Designing a nanobody against a DUF2249 domain-containing protein

The surface this nanobody covers runs from proline-rich loops, past a tyrosine and the helix that follows it, to a largely hydrophobic strand, with acidic residues on both helix and strand. It belongs to a DUF2249 domain-containing protein from Rhodospirillum rubrum.

Target sequence: MDDDTSPDLDLRGLAPPAPMVAILTRIDEGRATAPFTVTLPHYPAPLFEELERRGWDADVLSVGLDGARLRLFPARRR

Starting nanobody: QVQLQESGGGLVQPGGSLTLSCAASGYTGGIDIMGWFRQAPGKENEGVAAIRNYKGRTTYADSVKGRFTISRDNAKDTVYLRMNSLKPEDTAIYYCASIRWNYETETSEWYWGQGTQVTVSS

In silico complex, binder last:
């Protein structure tokens, strides 16, 4: 829970559509193959279907007025 | 236009249970996530639990995992927070909140209830 010294990709301050593009590009270009955490300026409702199409999934860690924090990870083969 | 109406707060002894309700009305389109926040005197506002429209998935604060359960009715216009094994540190004003995604601006629109008091005291 507080062992997350892993990279946290902070995308706050970016204007739409840049936060979603940054996440999906990282996945599409194969630069992300293991779980990673992102912080977004807004709860990213459309992202979840886009992740599913790519074989990824997400846990929502927190949502607040200062943004949303998600853990993104490759889904098991189904 | 969107209105959230909370109910179910009250005074309860430690170890007791309460269930909060939040009914949503006045929305067009859909609500993308609904949940509960709480604020105790002298403390920061804290997210408690949320349920996503996406596959009905839930998220809980670590402080309430295993004790609180969020659920949603079949019409998806009311969420419930069942609170078991209540502790004095759960004393707070509990706020229902919801988010709808604005596809034109690609941002979240927040809606808040008025709050309902939960007091856990001997």
């Amino acid at each position: 829970m507080d062992d997350d010294t892993s990279p946290d990709l902070d995308l706050r301050g970016l204007a739409p559509p840049a936060p979603m593009v940054a996440i999906l590009t990282r996945i599409d270009e194969g630069r992300a193959t293991a779980p990673f955490t992102v912080t977004l300026p807004h709860y990213p409702a459309p992202l979840f279907e886009e992740l599913e199409r790519r074989g990824w999934d997400a846990d929502v860690l927190s949502v607040g007025l200062d943004g949303a924090r998600l853990r993104l990870f490759p889904a098991r083969r189904r | 236009q969107v209105q959230l109406q909370e109910s179910g707060g009250g005074l309860v002894q430690p170890g007791g249970s309460l269930t909060l309700s939040c009914a949503a009305s006045g929305y067009t389109g859909g609500i993308d996530i609904m949940g509960w926040f709480r604020q105790a005197p002298g403390k920061e506002n804290e997210g408690v639990a949320a349920i996503r429209n996406y596959k009905g998935r839930t998220t809980y604060a670590d402080s309430v995992k295993g004790r609180f359960t969020i659920s949603r009715d079949n019409a998806k216009d009311t969420v419930y927070l069942r609170m078991n094994s209540l502790k004095p540190e759960d004393t707070a004003i509990y706020y229902c909140a919801s988010i709808r995604w604005n596809y034109e601006t690609e941002t979240s629109e927040w809606y808040w209830g008025q709050g309902t008091q939960v007091t856990v005291s001997s």

Numbering is sequential along each chain and follows no antibody scheme. All structures and outcomes here are computed predictions, plausible but untested by experiment. Substitutions are always in the binder, and each variant is made from and compared with the incumbent, the best design so far.

1. Q: Can you tell whether Y103->F improves or worsens predicted binding? A: Neither; it looks neutral, and the starting design stays. This CDR3 residue rests against target P46 as either tyrosine or phenylalanine, which suggests that the ring makes the contact and the hydroxyl adds little.

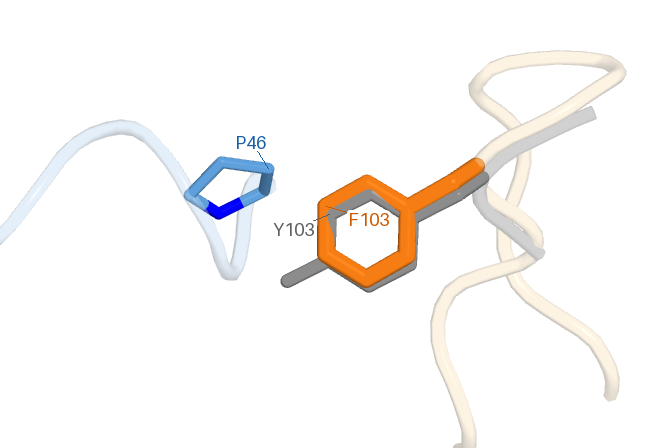
Y103->F beside target P46, with the old side chain in gray, the new one in orange and the target in blue. Throughout, dashed lines are the polar contacts of just the one model drawn; the text counts only contacts that most of the models share.

2. Q: Would you keep or drop the variant with I99->Y and T107->S? A: Drop it; predicted binding suffers greatly. In the incumbent's CDR3, I99 lies against target Y43 and T107 against target H42. The variant cannot be placed reliably, so its contacts are unknown. Tyrosine may be too bulky at position 99, but neither substitution is tested alone.

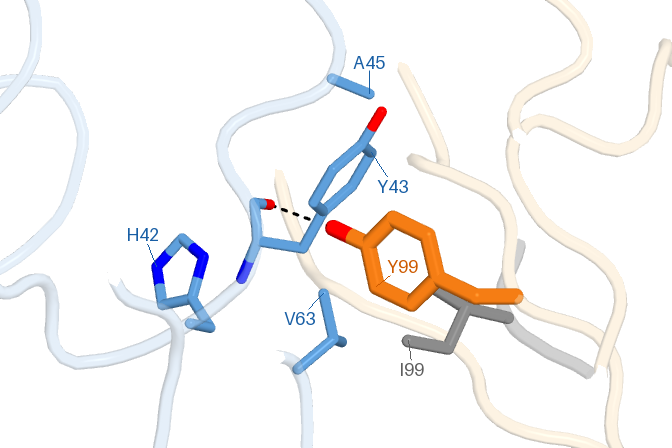
I99->Y with target H42, Y43, A45 and V63.

3. Q: Is predicted binding worse or better with E106->N and S108->R? A: Far worse. In CDR3, E106 touches target P16, while S108 sits against target H42 and hydrogen bonds to it and to the backbone of target Y43. No dependable arrangement emerges for the variant. Arginine could overcrowd the serine's close approach, though the asparagine may share the blame.

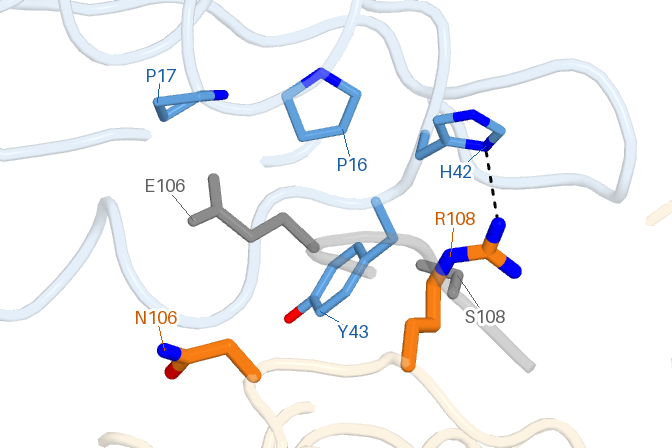
S108->R and E106->N with target P16, P17, H42 and Y43.

4. Q: Do D32->L and Y54->F together improve or worsen modelled binding? A: They worsen it greatly. D32 in CDR1 meets target A45, and Y54 in CDR2 lies along target F48 and E49 while hydrogen bonding to E52. The variant's position on the target is uncertain. Phenylalanine lacks the hydroxyl for that bond, a plausible cost that cannot be separated from the effect of leucine.

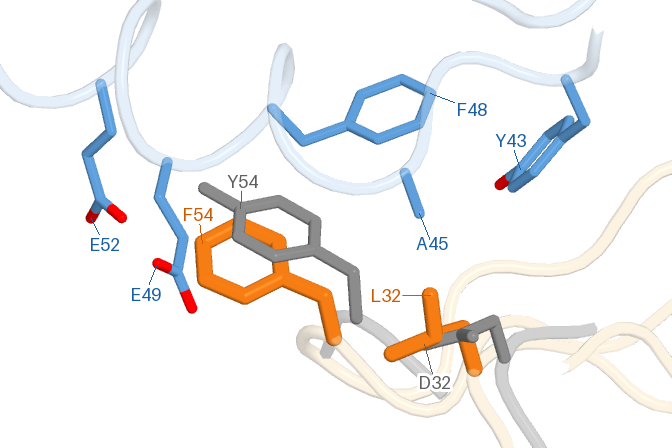
Y54->F and D32->L with target Y43, A45, F48, E49 and E52.

5. Q: Would you keep the I33->G variant or drop it? A: Drop it; computed binding suffers. I33 in CDR1 leans on target Y43, whereas glycine makes no lasting contact. Binder R52 also loses touch with target Y43 and V60, so a side chain at position 33 probably both covers the tyrosine and supports nearby contacts.

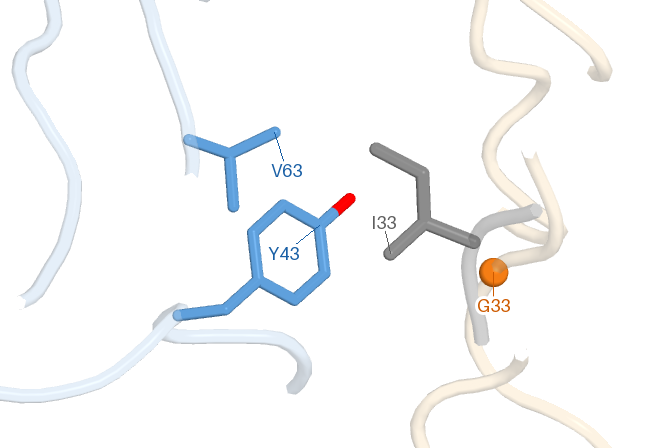
I33->G with target Y43 and V63.

6. Q: Is binding expected to be worse or better with E106->M and E109->D? A: Better, and this variant becomes the incumbent. Where E106 in CDR3 meets target P16, methionine lightly brushes P16, P17 and M20, and binder W101 gains a contact with target M20. An uncharged side chain plausibly suits this nonpolar patch. Binder position 109 has no stable contact before or after, but the credit still belongs to the pair.

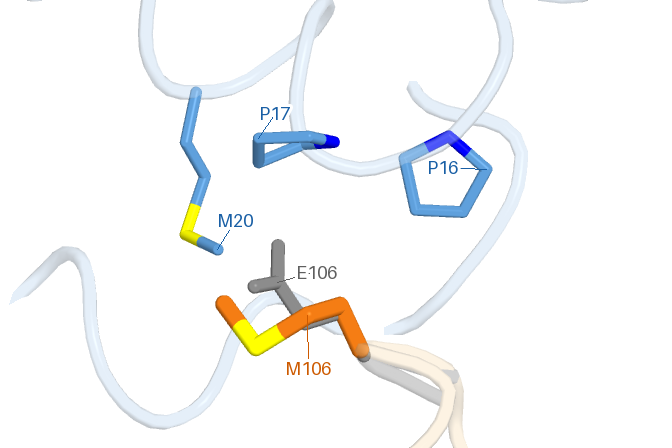
E106->M with target P16, P17 and M20.

7. Q: Can you tell whether R52->Q improves or worsens predicted binding? A: It improves it, and the substitution is carried forward. Arginine in CDR2 lies against target Y43, F48 and V60. Glutamine keeps only Y43 but adds a hydrogen bond to it. A shorter, neutral side chain with a polar partner may suit these largely hydrophobic surroundings better than a charged one.

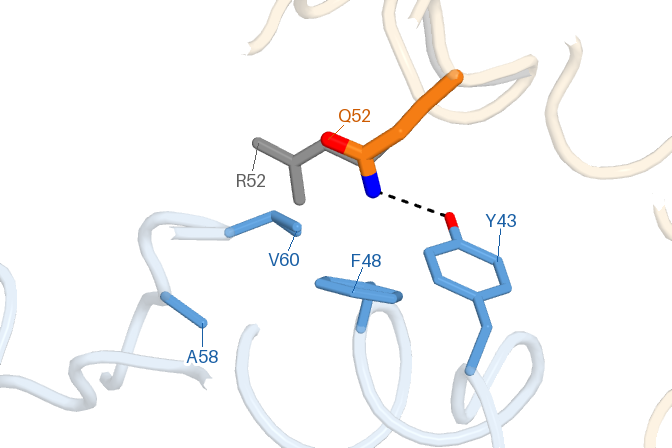
R52->Q with target Y43, F48, A58 and V60.

8. Q: Would you keep or drop the G29->Q variant? A: Either way; predicted binding hardly shifts, so the incumbent stays. Neither residue at this CDR1 position makes a lasting contact with the target, which probably explains the indifference.

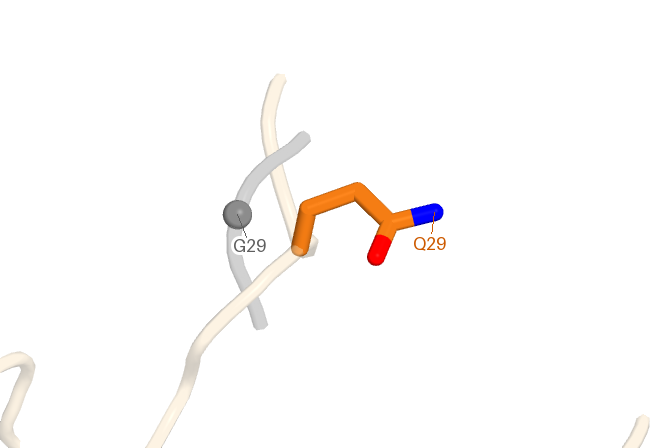
G29->Q, with no target residue near enough to draw.

9. Q: Is modelled binding worse or better with W101->I? A: Far worse. This CDR3 tryptophan spreads across target M20, Y43, P44, A45 and P46, and with isoleucine the binder finds no reliable placement. Being hydrophobic seems insufficient here: a small branched side chain cannot cover what a broad, flat ring system does.

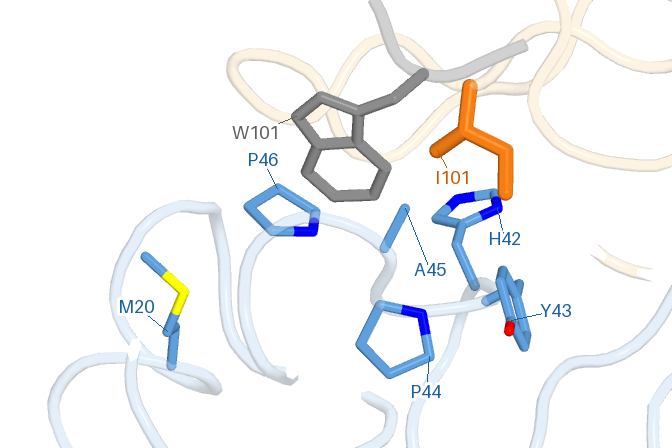
W101->I with target M20 and H42 through P46.

10. Q: Does W110->N improve or worsen predicted binding? A: It worsens it greatly. W110 in CDR3 covers target V63, G64 and L65, while asparagine reaches only L65. Elsewhere, binder T59 leaves target L61, binder I33 gains target V63, and binder S108 trades its hydrogen bond to the target Y43 backbone for one to H42. Glycine leaves the target's backbone exposed, probably a good seat for a large ring.

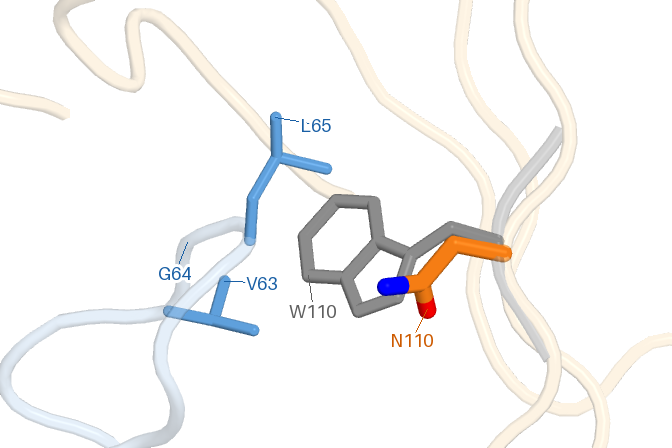
W110->N with target V63, G64 and L65.

11. Q: Would you keep or drop the variant with W101->V and Y103->V? A: Drop it; expected binding suffers badly. Both CDR3 rings touch target P46 in the incumbent, with W101 extending over the neighboring residues. With valines, the complex is too uncertain to read. Given variant 9, losing the tryptophan could be enough, so the cost at position 103 is unknown.

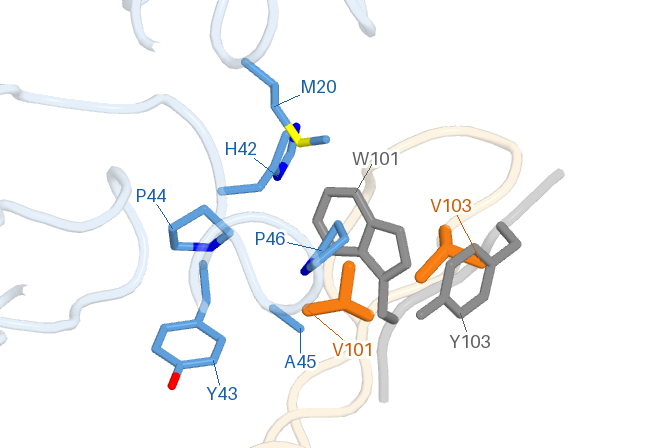
W101->V and Y103->V with target M20 and H42 through P46.

12. Q: Is predicted binding worse or better with I33->L? A: Better, and leucine joins the incumbent. It keeps the CDR1 contact with target Y43 and also reaches V63, although framework F37 of the binder loses target G64. Leucine is the same size as isoleucine but branches farther out, which apparently helps it bridge the target's loop and strand.

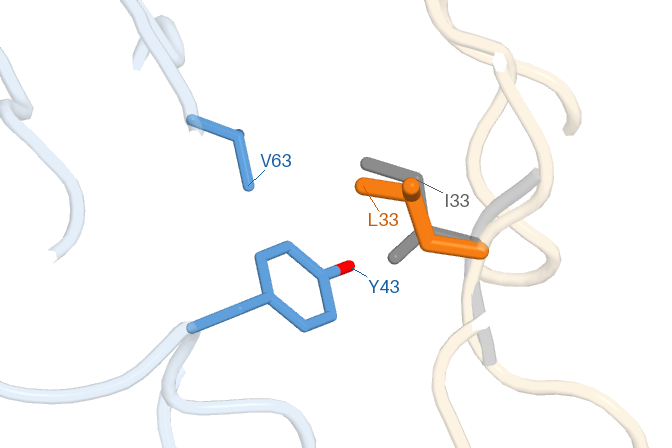
I33->L with target Y43 and V63.

13. Q: Can you tell whether I99->V with S108->A improves or worsens computed binding? A: Neither; it looks neutral, and the incumbent stands. In CDR3, valine only grazes target Y43, which isoleucine rests against. Alanine gives up serine's hydrogen bond to the Y43 backbone and just skims target H42 and Y43. Binder F37 regains target G64, perhaps offsetting these losses. That hydrogen bond appears dispensable, at least in this combination.

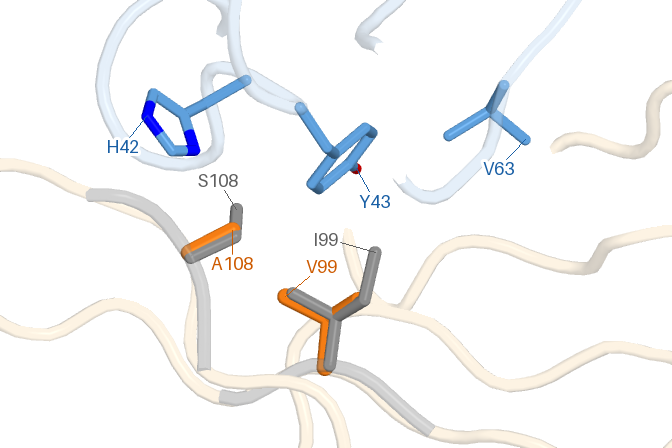
S108->A and I99->V with target H42, Y43 and V63.

14. Q: Would you keep or drop the variant with L33->N and T107->R? A: Drop it; predicted binding falls sharply. In CDR3, arginine retains threonine's contacts with target P16 and H42 and adds a hydrogen bond to H42. In CDR1, asparagine keeps target Y43 but loses V63. Binder Q52 also stops resting against target Y43, and binder M106 leaves target P17. Lost hydrophobic contact may outweigh the new bond, though either substitution could be responsible.

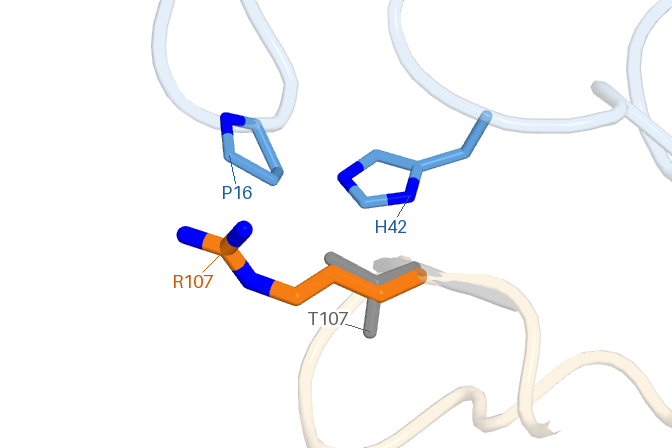
T107->R with target P16 and H42.

15. Q: Is binding expected to be worse or better with D32->W and L33->E? A: Far worse. In CDR1, tryptophan fails to hold the aspartate's contact with target A45, and glutamate keeps target Y43 but loses V63. Binder I31 gains target P46, but binder Q52 no longer lies against Y43, and binder T59 loses target L61 and its hydrogen bond to the V60 backbone. Charge at a hydrophobic site, added bulk or both may shift the binder.

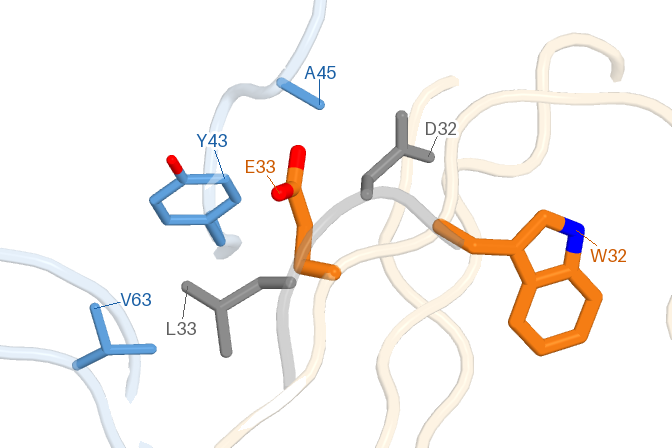
L33->E and D32->W with target Y43, A45 and V63.

16. Q: Do W101->Q and Y103->F improve or worsen modelled binding? A: They worsen it greatly. Glutamine retains target A45 and P46 but loses M20, Y43 and P44, and phenylalanine no longer holds P46. Farther along CDR3, M106 leaves target P17 and T107 leaves target P16. Since Y103->F alone is neutral in the starting design, losing the tryptophan is the likelier cause.

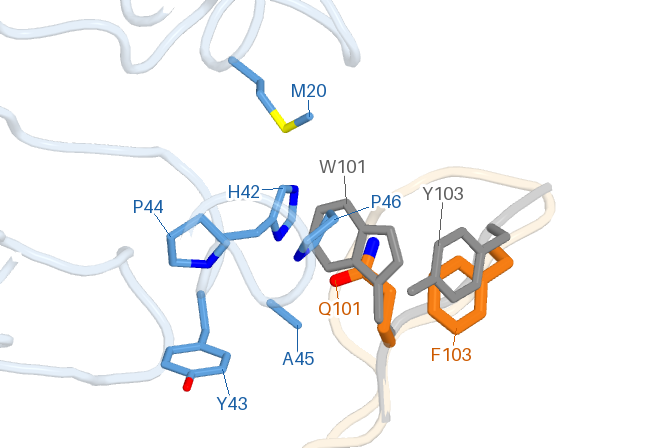
W101->Q and Y103->F with target M20 and H42 through P46.

The best design overall is variant 12, which carries I33->L, R52->Q, E106->M and E109->D. It is predicted to bind far better than the start, and its interface is modelled with confidence.

Final nanobody: QVQLQESGGGLVQPGGSLTLSCAASGYTGGIDLMGWFRQAPGKENEGVAAIQNYKGRTTYADSVKGRFTISRDNAKDTVYLRMNSLKPEDTAIYYCASIRWNYETMTSDWYWGQGTQVTVSS

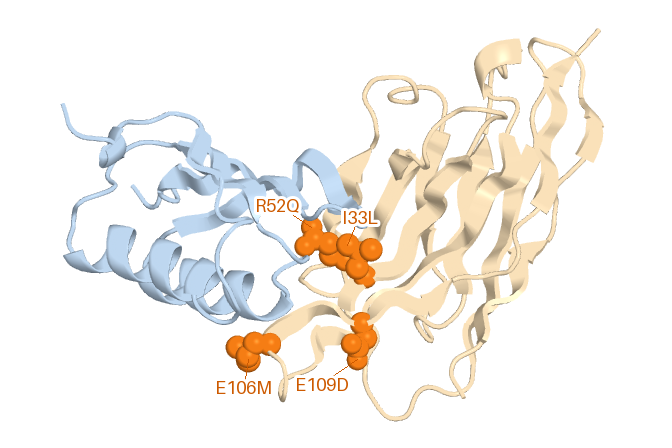
The whole final complex, with the target in pale blue, the binder in pale orange and the side chains that differ from the start as orange spheres.

For this target, the predictions favor broad aromatic side chains at binder positions 101 and 110: one tryptophan over target M20 and Y43 through P46, the other over V63 through L65. Around target Y43, they favor a binder leucine at 33 that also reaches target V63, a neutral, hydrogen-bonding glutamine at 52, and a modest aliphatic residue at 99. Methionine at binder position 106, near the target's prolines, is favored together with aspartate at 109.

The preferred design also retains its polar contacts in CDR2. Binder Y54 hydrogen bonds to target E52, binder K55 and R57 form salt bridges with target E52 and D57 respectively, and binder T59 hydrogen bonds to the target V60 backbone, although no variant isolates their worth.

The predictions argue against replacing either tryptophan with a smaller residue or removing the side chain at binder position 33. Less certainly, because the evidence comes from paired substitutions, they disfavor a polar or charged residue at 33, extra bulk at 32, 99, 107 or 108, and loss of the hydroxyl at 54.